Client: A tryptophan next to a proline marks the site I want to bind on protein-L-isoaspartate O-methyltransferase.

The target sequence is: MRATRLPTGSGGVDDVVTAALRAVDRRGFLPDARHRHAGEDRPLDIGQGQTCSQPSTVSAMLRLLDVPRGAHVLDVGAGSGWTTALLAHLVGPDGEVLGVERHQELAAWGAANVERAGMPWARVVEATPGVLGAPRPGGWDRVLVSAAADRLPDELVDQVAPGGRMVIPVRHAMVLVERSDDGRVRTSEHGTYSFVPLVED

My starting minibinder, 77 residues long, is: MYDPYEGVPFDDLTPEQKAAKVEFIEFRFDGLVRYFKREGTPRERQREILVNKLARRGLTEEQRAPFVEEYLAKAAA

Consultant: That is target W121, in a loop with P120. Target P93, D94, E96 and R123 also line the site, which faces two binder helices and their flanking loops. Every structure and outcome here is a computational prediction, with no experimental measurement behind it.

Client: The first candidate is V22L, in binder helix 1, where valine has no steady target contact.

Consultant: Predicted affinity is about the same. Leucine finds no partner either, so the start remains the best design so far.

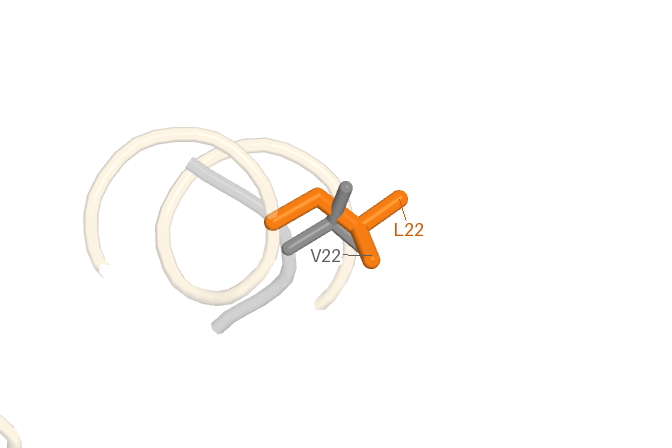
V22L, with the old side chain gray and the new one orange; target residues, blue in close-ups, are too distant to appear. Throughout, dashed lines are the polar contacts of just the one model drawn; the description keeps to bonds found in a majority of the models.

Client: What about N52W+R57F? N52, in helix 2, grazes target D94, and loop residue R57 forms a salt bridge with target E96.

Consultant: This candidate is predicted to bind worse. Each ring only brushes the same acidic neighbour, and binder Y2 and E6 lose hydrogen bonds. The missing salt bridge is a plausible cause, though the mutations are not separated.

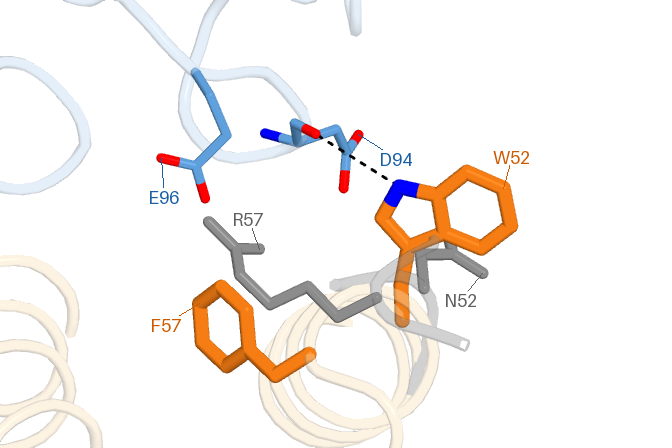
N52W+R57F beside target D94 and E96.

Client: And Y35L+R56L? Y35, in helix 1, rests against target P93, P120 and W121. Loop residue R56 touches target H72 and pairs with D141, close to the target's positive R136.

Consultant: The predicted effect is strongly negative, and no reliable bound arrangement emerges. Leucine may cover the proline and tryptophan rings poorly, but either mutation could be responsible.

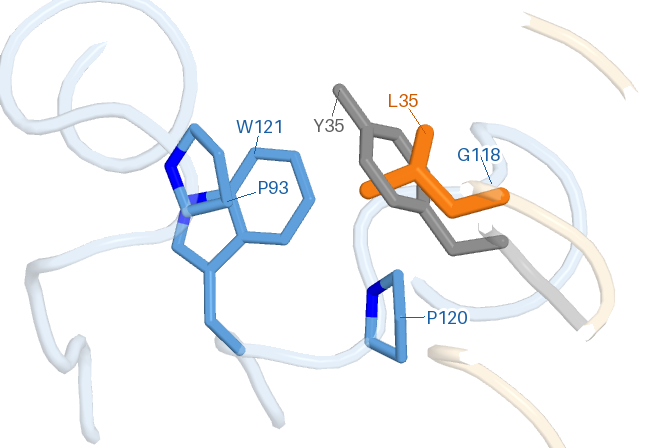
Y35L with target P93, G118, P120 and W121.

Client: How does F27Y fare? This helix 1 phenylalanine lies against target R123.

Consultant: It is level with the start by the score. Tyrosine keeps that contact, and its hydroxyl appears to add nothing.

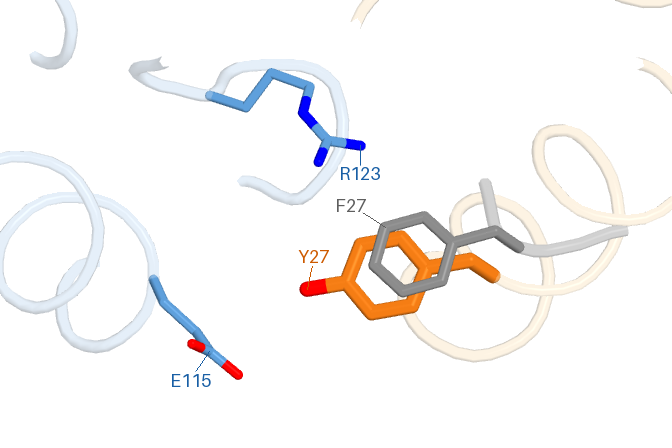
F27Y near target E115 and R123.

Client: Consider R45Q+R56L. Besides R56, this replaces a helix 2 arginine that pairs with target D94 and sits near target R69.

Consultant: The modelled interaction hardly changes. Q45 has no lasting contact, while L56 leans on target H72 and E96. Losing salt bridges may be offset by relieving repulsion. Since R56L is tolerated here, Y35L is the likelier cause of the earlier large drop.

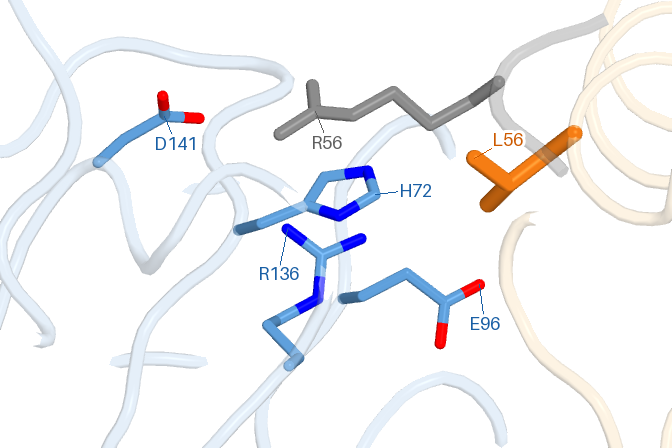
R56L among target H72, E96, R136 and D141.

Client: What does Y2D do? In the N-terminal loop, Y2 touches target L98 and A134 and hydrogen-bonds to the backbone of target P135.

Consultant: Its predicted effect is neutral. Aspartate forms a salt bridge with target R123 instead, perhaps an even trade.

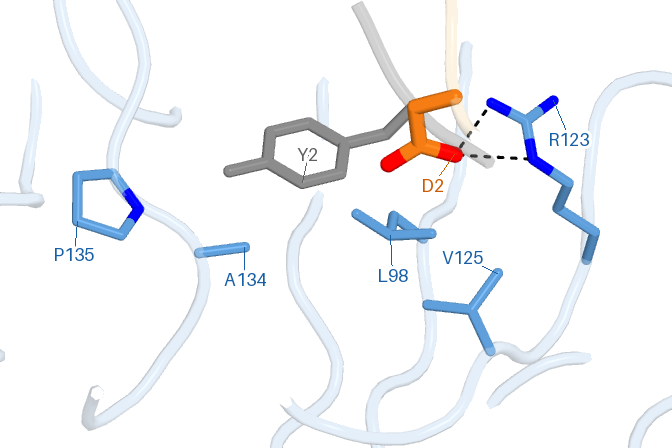
Y2D with target L98, R123, V125, A134 and P135.

Client: And I49N, where a helix 2 isoleucine sits against target P93?

Consultant: Predicted affinity is lower. Asparagine hydrogen-bonds to target D94 and the P93 backbone, while binder R28 loses its bond to the target W121 backbone. Polar groups must shed water to pair up, so the new bonds probably fail to repay the lost nonpolar packing.

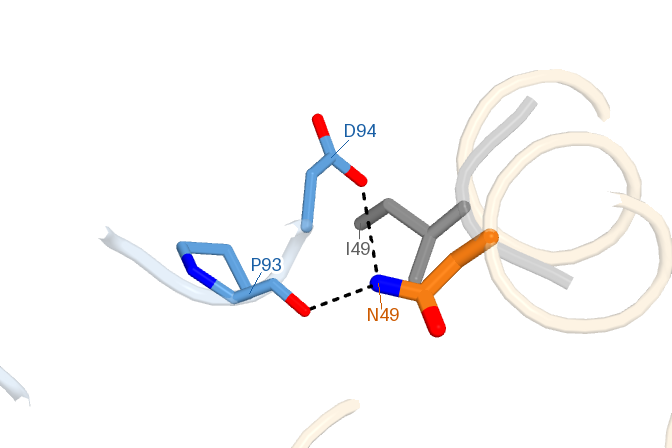
I49N beside target P93 and D94.

Client: What about R38K? This helix 1 arginine touches target G118 and hydrogen-bonds to its backbone.

Consultant: It is predicted to bind about as well. Lysine makes no steady contact, suggesting that the bond contributes little. The start is still the best design so far.

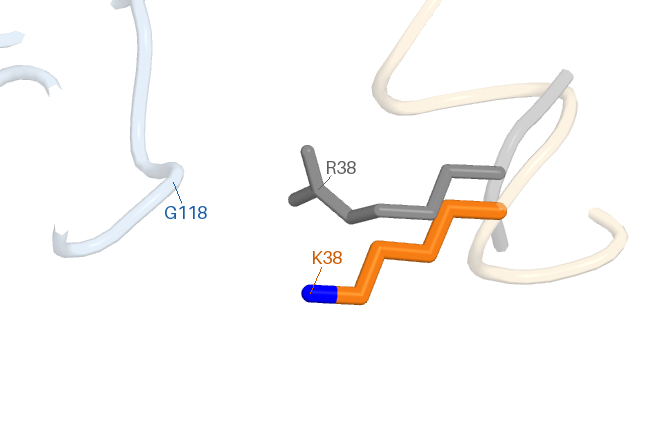
R38K near target G118.

Client: Take K53Q. In helix 2, K53 bonds to the backbone of target P93 and G95 and forms a salt bridge with target E96.

Consultant: The modelled interaction gets stronger, so K53Q is carried forward. Glutamine keeps only the P93 bond, but binder L32 now meets target W121 and binder N52 bonds to target D94, while the N-terminal loop loses some contacts. A neutral amide may be cheaper than a charge to tuck against this backbone.

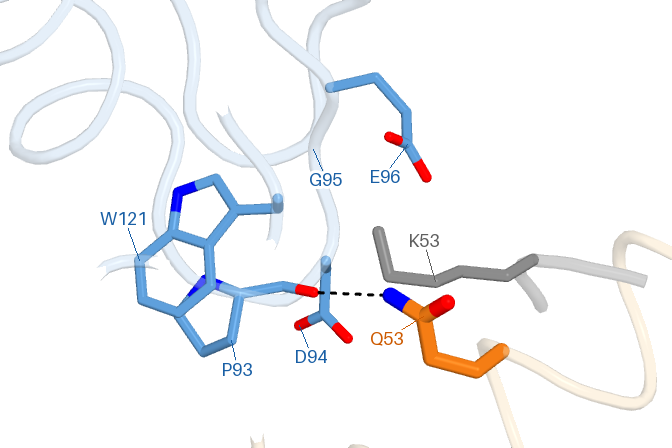
K53Q with target P93, D94, G95, E96 and W121.

Client: On that background, what about E6A+L32F? Loop residue E6 pairs with target R136, and L32, in helix 1, contacts target P120 and W121.

Consultant: Predicted affinity is higher, and both mutations join the best design so far. A6 only skims R136, while F32 lies against P120 and W121, and binder Q53 gains a bond to the target G95 backbone. An aromatic face plausibly suits those rings, although neither mutation can be credited alone.

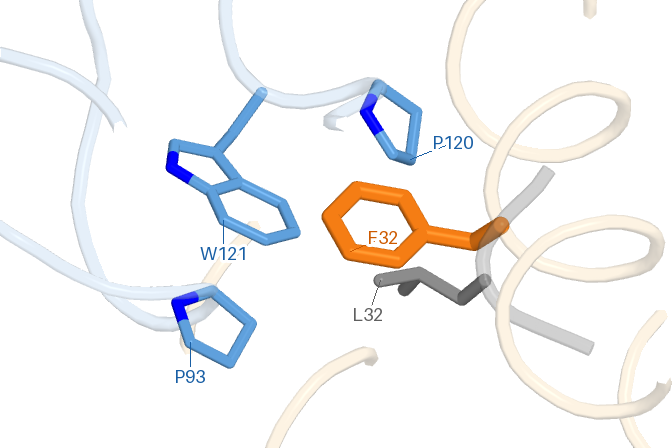
L32F beside target P93, P120 and W121.

Client: Then F32K, replacing that ring against target P120 and W121?

Consultant: This candidate is far inferior by the score, and the binder cannot be placed with confidence. Lysine probably both removes packing and puts a charge on a nonpolar patch. F32 stays.

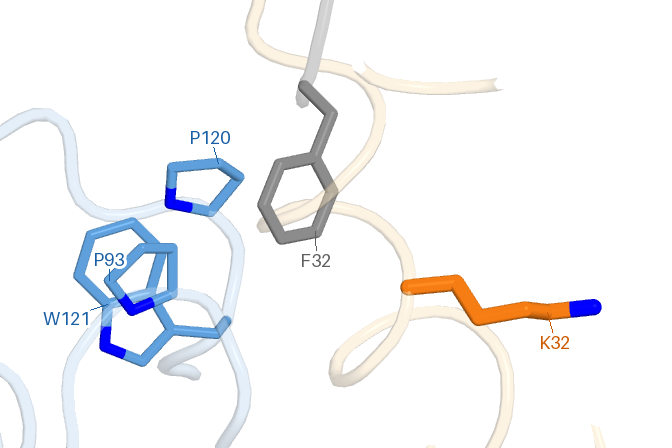
F32K laid onto the earlier design's pose, with target P93, P120 and W121.

Client: How about Q53E? The glutamine now bonds to the backbone of target P93 and G95.

Consultant: The predicted effect is negative. Glutamate holds no steady contact. Unlike lysine or glutamine, its charged side chain cannot donate hydrogen bonds to backbone carbonyls, and target D94 and E96 may repel it. Q53 stays.

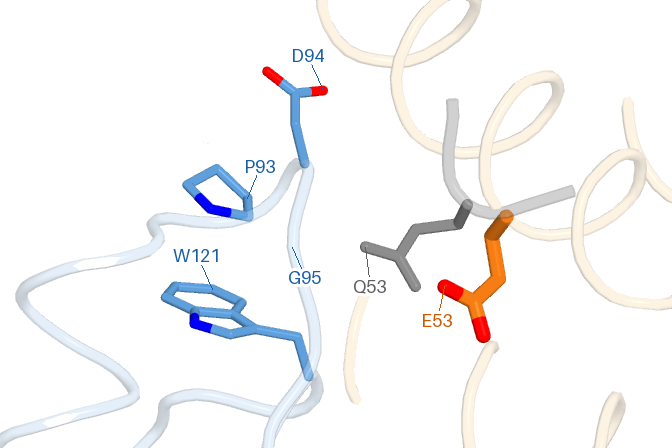
Q53E with target P93, D94, G95 and W121.

Client: And R28L? In the best design so far, this helix 1 arginine forms a salt bridge with target E96.

Consultant: It is predicted to bind better, so R28L is kept. Leucine only brushes target P120, W121 and R123, which explains little directly. Elsewhere, binder A6 and V8 settle against target R136 and P137, and binder F24 replaces F27 against target R123. Removing a positive charge near R123 may allow a better overall fit.

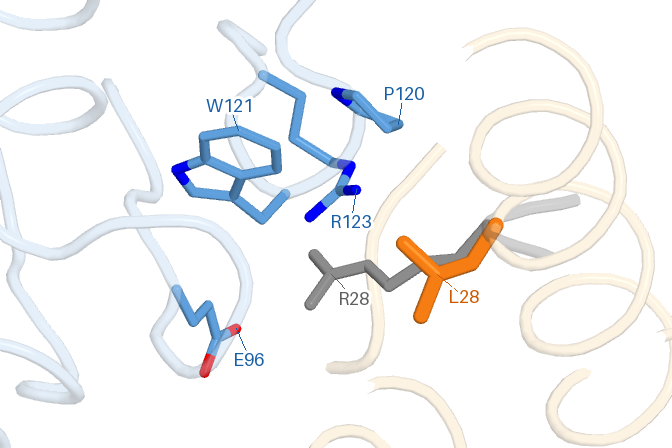
R28L among target E96, P120, W121 and R123.

Client: What of Y2I? The tyrosine now rests on target L98 and V125.

Consultant: Predicted affinity is essentially unchanged, and Y2 stays. Isoleucine scarcely reaches V125, so, as with Y2D, the ring seems dispensable.

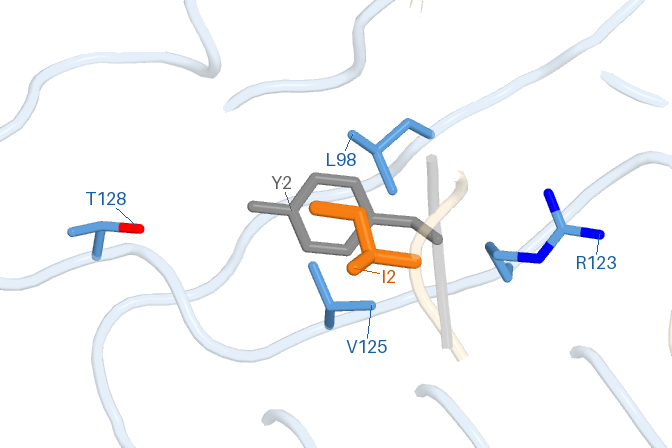
Y2I with target L98, R123, V125 and T128.

Client: And Y35N, where the tyrosine covers target P120 and W121?

Consultant: The modelled interaction gets weaker. Asparagine still touches P120 and bonds to the target G118 backbone, but loses W121. Together with the candidate containing Y35L, this suggests that the position needs a broad ring.

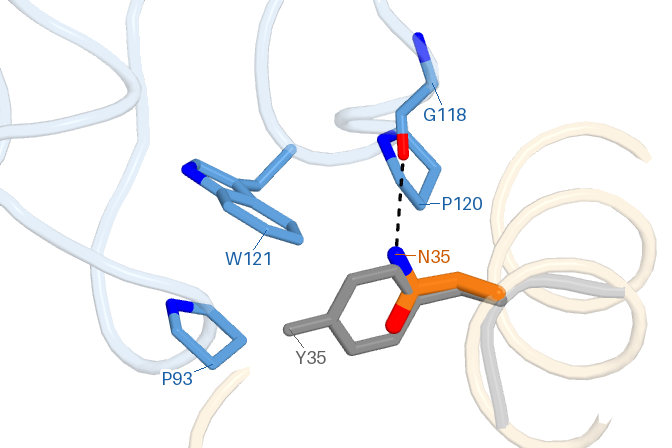
Y35N beside target P93, G118, P120 and W121.

Client: Which design is best overall?

Consultant: The one carrying E6A+R28L+L32F+K53Q. It is predicted to bind far better than the start, with a confidently modelled interface.

Its sequence is: MYDPYAGVPFDDLTPEQKAAKVEFIEFLFDGFVRYFKREGTPRERQREILVNQLARRGLTEEQRAPFVEEYLAKAAA

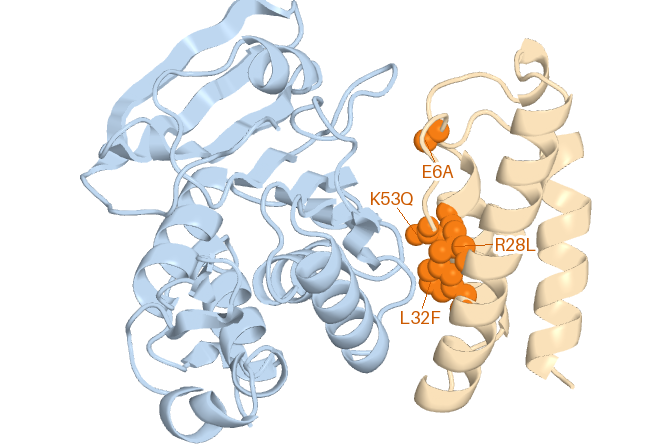
The whole final complex, with the target pale blue, the binder pale orange and the side chains that differ from the start as orange spheres.

Client: So what does this target want from a binder?

Consultant: The predictions favor a nonpolar core over target P93, P120 and W121, made of aromatic rings at binder positions 32 and 35 and isoleucine at 49. At binder position 53 they favor a neutral hydrogen-bond donor facing the backbone of target P93 and G95, and at 28, leucine over arginine. Binder R57, paired with target E96, seems worth keeping, though that evidence comes from a double mutation. Binder positions 2, 22, 27 and 38 tolerate the substitutions tried, as do 45 and 56 when changed together.

They disfavor lysine at 32, an acid at 53 and small polar side chains at 35 or 49, where new hydrogen bonds do not appear to make up for lost packing.